# Reshaping a nanobody against a DUF982 protein

The nanobody covers a patch of strands, loops and one side of a helix on a DUF982 domain-containing protein from the Rhizobium/Agrobacterium group. This surface mixes hydrophobic side chains with charged ones.

Target sequence: MLTLRWDKPVRAGGHLIFGPLEAHNFMISDWPHLKDRDFAIAENAILAALDGRQSPDEAREKFEAALKSAQLN

Starting nanobody: EVQLLESGGGEVQPGGSLRLSCAASGFTISNYVLSWYRQAPGKQREWVSTINPGGDTFYAESVKGRFTISRDNAKNTLYLQMSSLRAEDTAVYYCAAVEVEYRGGYYRFVNPIDYWGQGTLVTVKP

Structure prediction before any mutation:
């Protein structure tokens, strides 16, 4: 089956994330313990993209905002 | 020592085609994320395209449908096939590589150093 991908690679904490599922795995495994509002927005957008309710590219934008807020970019 | 060497640049008329190559030495490309970037005179370097070890390809919006990234692991070489070239594609094109491993559900840097080639000039005449 095809793996869901967004439109460009995202650097996150010294790693590369190519889609919502990979971003979800990173957020579970390697996110700092302090999780702010941008983290929650990104998590919701990523889950929506995995459910087909939102575009992967919109989720990427929210994920990038969360990374910036956590200084992981 | 690690080296990336771009070739295939040149002058071309609008609507023309070129194929850029990036030959890697000192490492095997199979476990690398490979990318093309370009820099036009007086502008910031911009991302053009990426291919990951799993074979997924990604393109900047400005080149989608016109450029194709590919790799040949046996020749240890990255390619960029450029078609329908426009004046705004004029730039020095660079290849870049970063070593990764897929573990825990995403690609992780093995070494956080990006390797870069020297660049090859593509000129699309007005």
């Amino acid at each position: 089956m095809l793996t869901l991908r967004w439109d460009k690679p995202v650097r996150a904490g010294g790693h590369l994330i190519f889609g919502p599922l990979e971003a979800h795995n990173f957020m579970i495994s390697d996110w700092p313990h302090l999780k702010d509002r941008d983290f929650a927005i990104a998590e919701n957008a990523i889950l929506a993209a995995l459910d087909g309710r939102q575009s992967p590219d919109e989720a990427r934008e929210k994920f990038e905002a969360a990374l910036k807020s956590a200084q992981l970019n | 020592e690690v080296q990336l060497l771009e070739s295939g640049g040149g002058e071309v008329q609008p609507g023309g085609s070129l194929r850029l190559s990036c030959a890697a030495s000192g490492f095997t490309i199979s476990n690398y994320v490979l990318s093309w970037y370009r820099q036009a005179p007086g502008k910031q370097r911009e991302w053009v395209s990426t291919i990951n070890p799993g074979g997924d390809t990604f393109y900047a919006e400005s080149v989608k449908g016109r450029f194709t990234i590919s790799r040949d692991n046996a020749k240890n070489t990255l390619y960029l096939q450029m078609s329908s070239l426009r004046a705004e594609d004029t730039a020095v094109y660079y290849c870049a590589a970063v070593e990764v491993e897929y573990r825990g559900g995403y690609y992780r840097f093995v070494n956080p150093i990006d390797y870069w080639g020297q660049g090859t000039l593509v000129t699309v005449k007005p």

Residues are numbered sequentially along each chain, without an antibody scheme, and every swap is in the binder. All structures and binding outcomes are computed predictions, untested by experiment.

At the start, the binder's CDR3 lies along target G14 to F18 and reaches the helix at target E22, N25 and F26. CDR2 meets target R5, K8, P9 and F18. Each trial is compared with the parent, the best design so far.

## CDR3 near target R11

What happens when I113F and D114E are made together?

The design is predicted to bind more tightly and becomes the parent. Binder E114 keeps the salt bridge that aspartate made with target R11, using a longer side chain, while position 113 has no lasting target contact before or after. Neither swap can be credited alone.

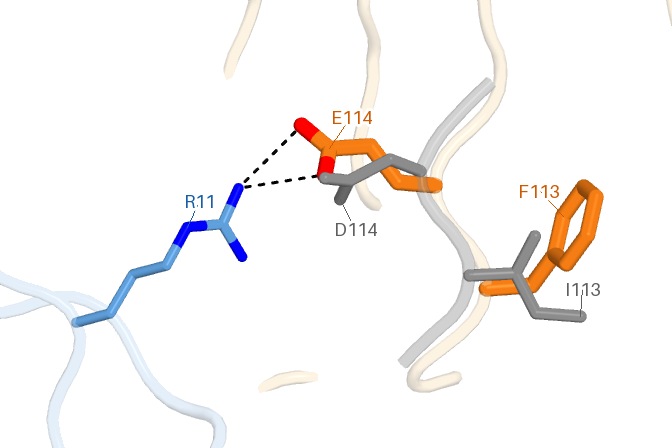
D114E and I113F are shown with target R11, with old side chains gray, new ones orange and target residues blue. Dashes in these pictures mark polar contacts in a single prediction; the description keeps to bonds found in a majority of the models.

What about V110P together with E114D?

The modelled interaction gets far weaker, and the binder can no longer be placed reliably. Binder V110 had no persistent contact, and aspartate at 114 reached target R11 in the starting design, so the old contacts do not explain the drop.

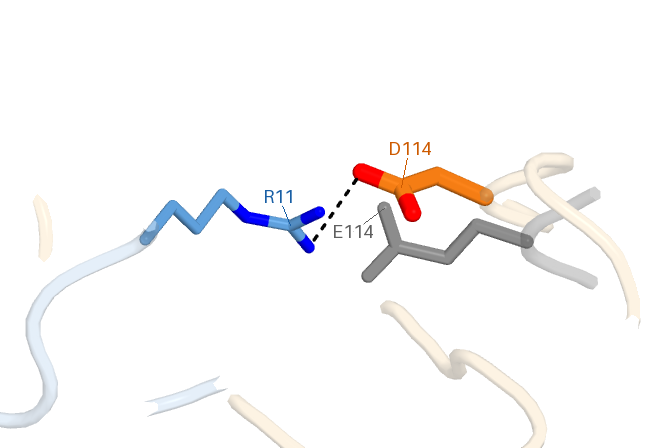
E114D is shown beside target R11.

## The CDR2 patch and the CDR3 loop

How does F58E fare?

It is predicted to bind far worse, with no dependable binding arrangement. The binder's phenylalanine rested against target R5, P9 and F18. Glutamate might suit the arginine, but probably cannot replace a ring against the two nonpolar residues.

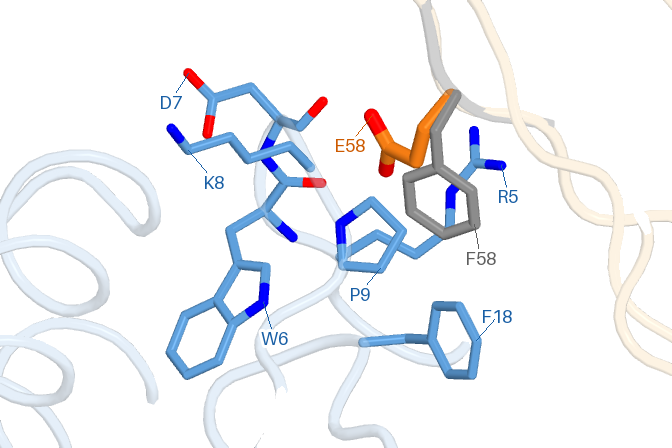
F58E is laid onto the parent's pose near target R5, K8, P9 and F18.

And F58Y?

Predicted binding is again far weaker, and the placement is uncertain. Tyrosine keeps the ring and adds only a hydroxyl, which suggests that the site by target P9 and F18 tolerates little extra bulk or polarity.

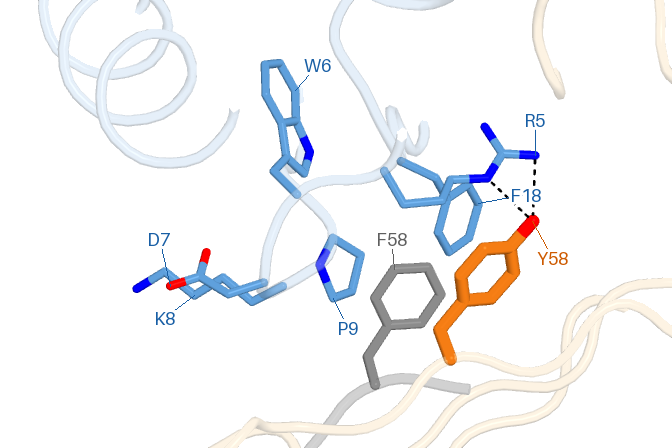
F58Y is shown with target R5, K8, P9 and F18.

What does V110P do on its own?

This variant is predicted to bind worse and is set aside. Neither valine nor proline stays in contact with the target. Proline restricts the backbone, so the effect may come through the shape of CDR3.

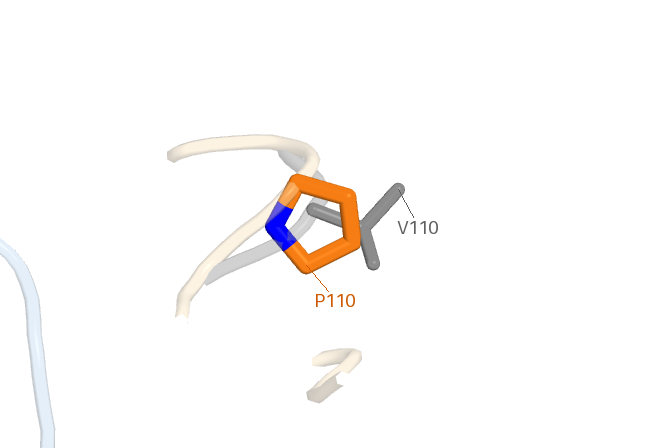
V110P is shown, with no target residue near enough to draw.

What follows from F109L?

The modelled interaction gets stronger, and L109 is carried forward. Leucine keeps the contacts with target G14 and L16 and the backbone hydrogen bond to target H15, though it gives up phenylalanine's packing against that histidine. The smaller hydrophobic side chain may fit more easily along the strand.

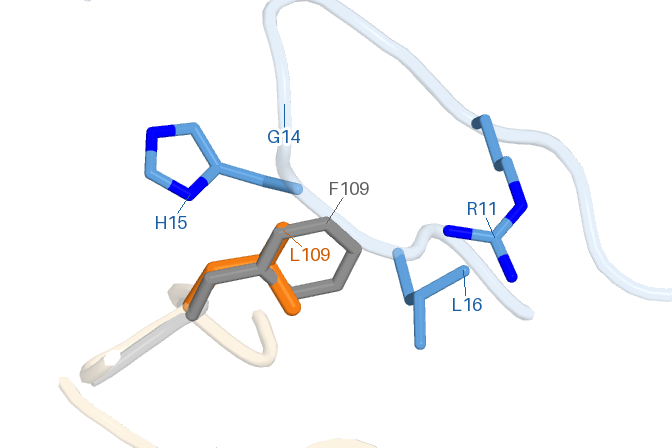
F109L is shown with target R11, G14, H15 and L16.

What if Y106V is paired with L109S?

The pair is predicted to bind far more weakly, and no trustworthy complex emerges. Binder Y106 lay against target H15, I17, E22, N25 and F26 and hydrogen-bonded to target D30, while binder L109 covered target G14 and L16. Shrinking both probably removes much of the packing, although their shares cannot be separated.

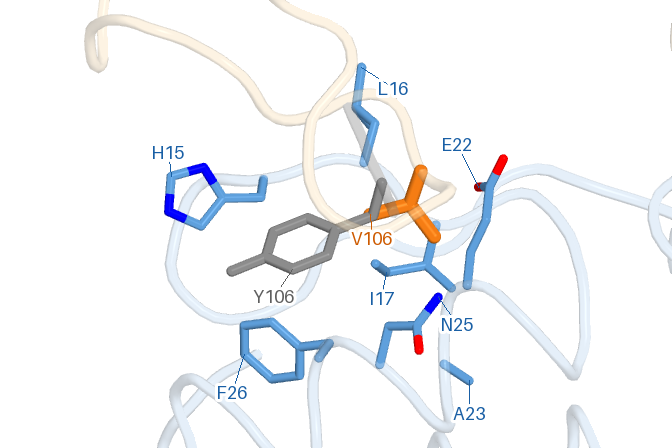
Y106V is laid onto the parent's pose among target H15, I17, E22, N25 and F26.

Back in CDR2, what does F58N do?

Predicted binding is far worse, with the binder's position unresolved. Asparagine is neutral, so charge alone cannot explain the results here. Glutamate, tyrosine and asparagine all add polarity, suggesting that target P9 and F18 favor a wholly nonpolar partner.

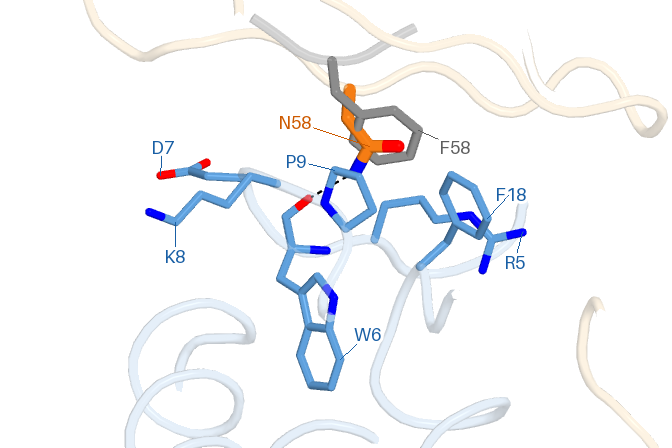
F58N is shown near target R5, K8, P9 and F18.

How do D56G and Y102S fare together?

They make the modelled interaction far weaker and leave its geometry uncertain. Binder D56 formed a salt bridge with target R5, whereas binder Y102 only grazed target E22. Losing the charge pair is a plausible cause, but either swap could also disturb its loop.

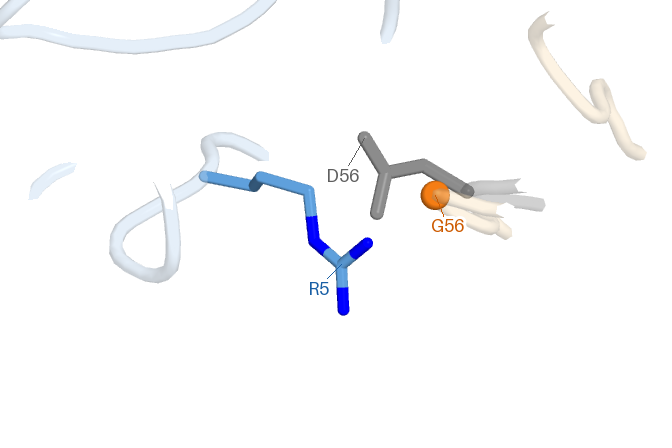
D56G is shown beside target R5.

What is the effect of L109Q?

Predicted binding is about the same, and the parent keeps leucine. Glutamine loses the packing against target G14 and L16 but retains the backbone hydrogen bond to target H15. That bond needs no particular side chain, which may explain the tolerance.

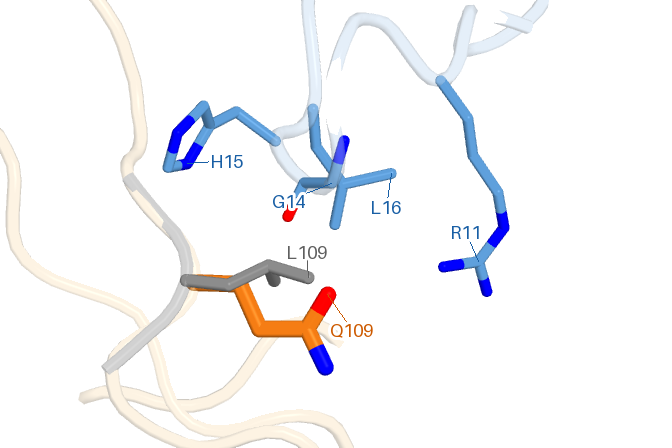
L109Q is shown with target R11, G14, H15 and L16.

What comes of combining D56E and F58D?

The design is predicted to bind far worse and has no reliable placement. Binder position 56 stays acidic, so it could in principle still pair with target R5. The earlier swaps at 58 make the lost phenylalanine the likelier cause, though D56E is not tested alone.

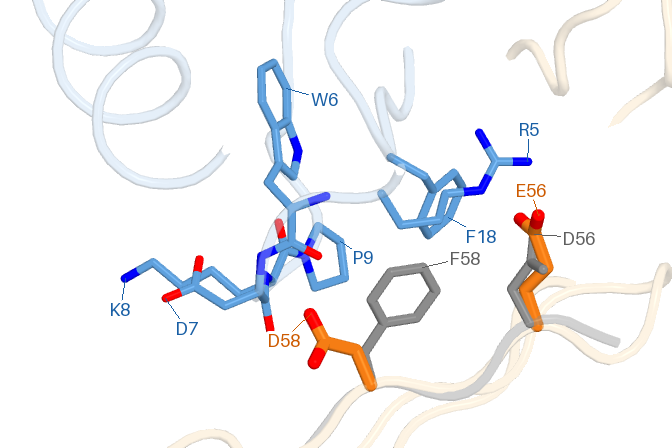
F58D and D56E are laid onto the parent's pose near target R5, K8, P9 and F18.

## The target's strands and neighboring loops

What do R108Y and E114R do together?

The modelled interaction becomes far weaker, with no well-defined complex. In the parent, binder R108 lies against target H15 and pairs with target D30, while binder E114 pairs with target R11. Neither new side chain can form its predecessor's salt bridge, which probably contributes to the loss.

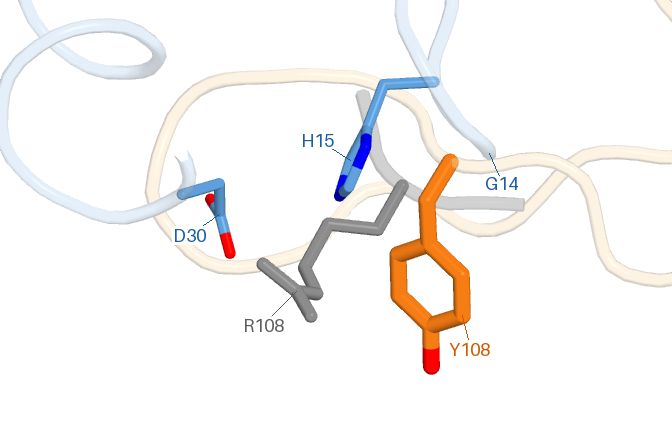
R108Y is shown with target G14, H15 and D30.

How does the design respond to Y107N?

It is predicted to bind more weakly. Both residues make a backbone-to-backbone hydrogen bond with target L16 and touch target F18, so the contacts alone give no explanation. Perhaps a small amide covers that phenylalanine less well than an aromatic ring does.

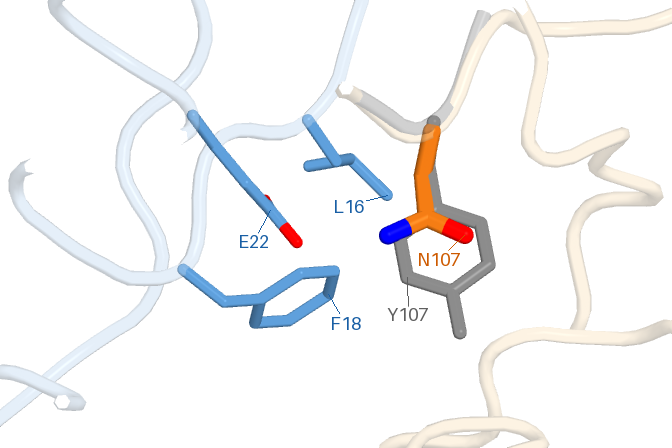
Y107N is shown with target L16, F18 and E22.

What does V110P do in the present parent?

Here it is predicted to bind better, and P110 is kept. Proline still has no lasting target contact, but its neighbor L109 gains packing against target H15. This parent differs from the one in the earlier single V110P trial only by F109L, so the constrained backbone may suit leucine next door better than phenylalanine.

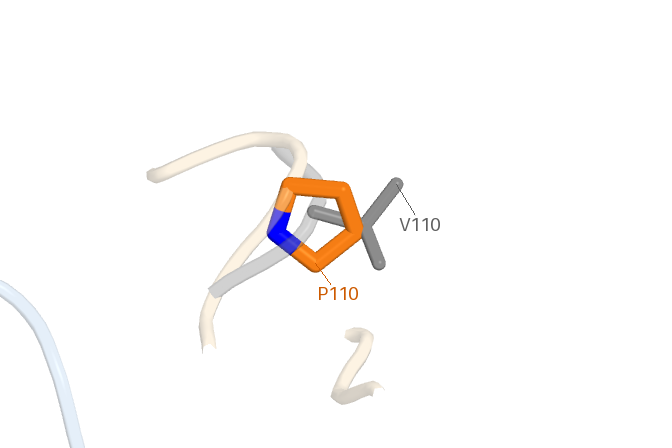
V110P is shown, with no target residue within drawing range.

What happens with T50A and N52H in CDR2?

Predicted binding is far weaker. Binder A50 loses threonine's contact with target P9, and binder F58 loses its contact with that proline too. Binder H52 still touches target F18, as asparagine did. The pair appears to loosen the fit around target P9, though neither swap is isolated.

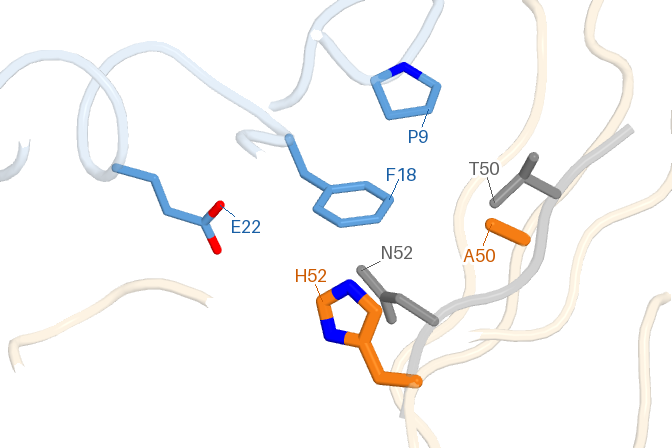
N52H and T50A are shown with target P9, F18 and E22.

How about P110V with N111S?

This design is predicted to bind worse. Neither position holds a target contact before or after, but binder L109 no longer rests against target H15. That fits an indirect role for proline, although N111S may also contribute.

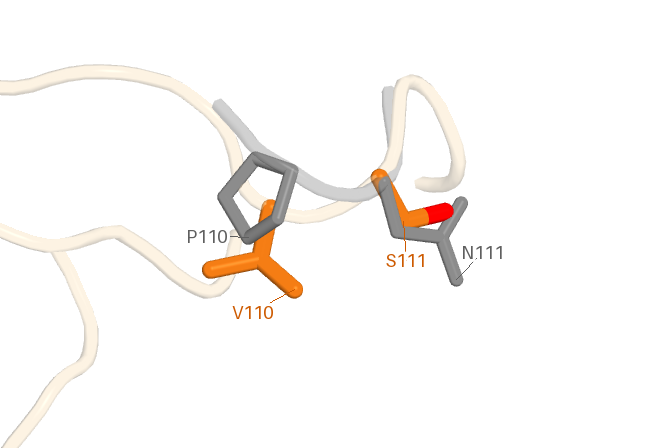
P110V and N111S are shown, with no target residue near enough to draw.

What if L109Q comes with E114R?

The modelled interaction gets weaker, and the parent stays. Binder Q109 keeps the backbone hydrogen bond to target H15 but trades packing against target H15 and L16 for target G14. Binder R114 puts a positive charge near target R11 where there was a salt bridge. Repulsion is a likely cause, but L109Q was neutral only before P110 arrived and may matter now.

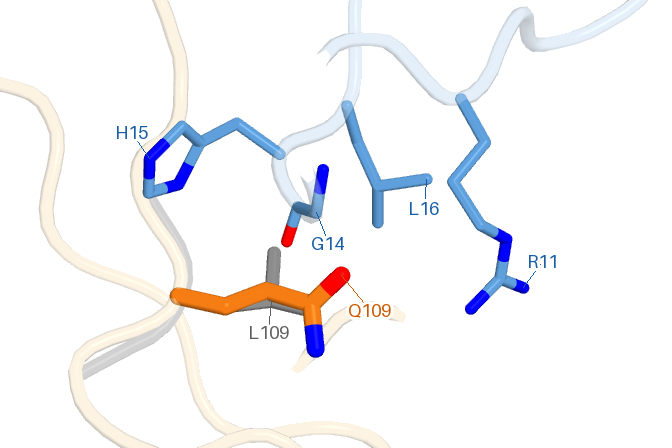
L109Q is shown beside target R11, G14, H15 and L16.

## The whole interface

The best design carries F109L, V110P, I113F and D114E. It is predicted to bind far more tightly than the start, and its interface is modelled with confidence.

Final nanobody: EVQLLESGGGEVQPGGSLRLSCAASGFTISNYVLSWYRQAPGKQREWVSTINPGGDTFYAESVKGRFTISRDNAKNTLYLQMSSLRAEDTAVYYCAAVEVEYRGGYYRLPNPFEYWGQGTLVTVKP

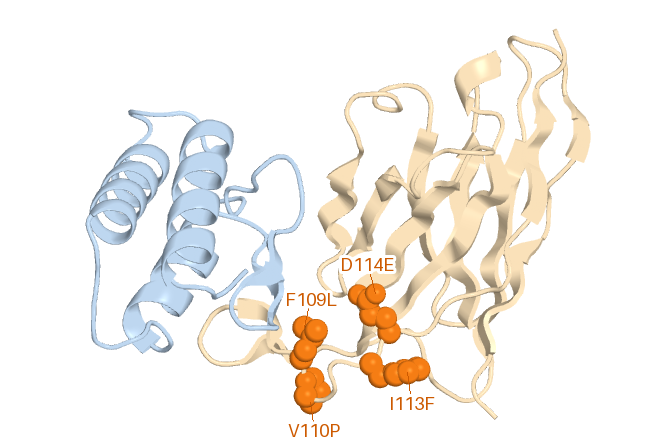
The final complex is shown with the target pale blue, the binder pale orange and side chains that differ from the start as orange spheres.

What does this target want from a binder?

In CDR2, the predictions favor phenylalanine at 58 against target P9 and F18. Paired swaps also suggest keeping an acid at binder position 56 for target R5, along with binder T50 and N52.

In CDR3, they favor an aromatic ring at 107 over target F18, with backbone hydrogen bonds to target H15 and L16. Binder position 109 accepts leucine or, in one background, glutamine, and proline at 110 helps beside leucine but hurts beside phenylalanine. Contacts and paired swaps further point to binder Y106 against the helix, a positive side chain at 108 for target D30, and an acid at 114 for target R11.

The predictions argue against adding polarity at binder position 58, even a hydroxyl, against shrinking the tyrosines at 106 and 107, and against removing or reversing the charges that pair with the target.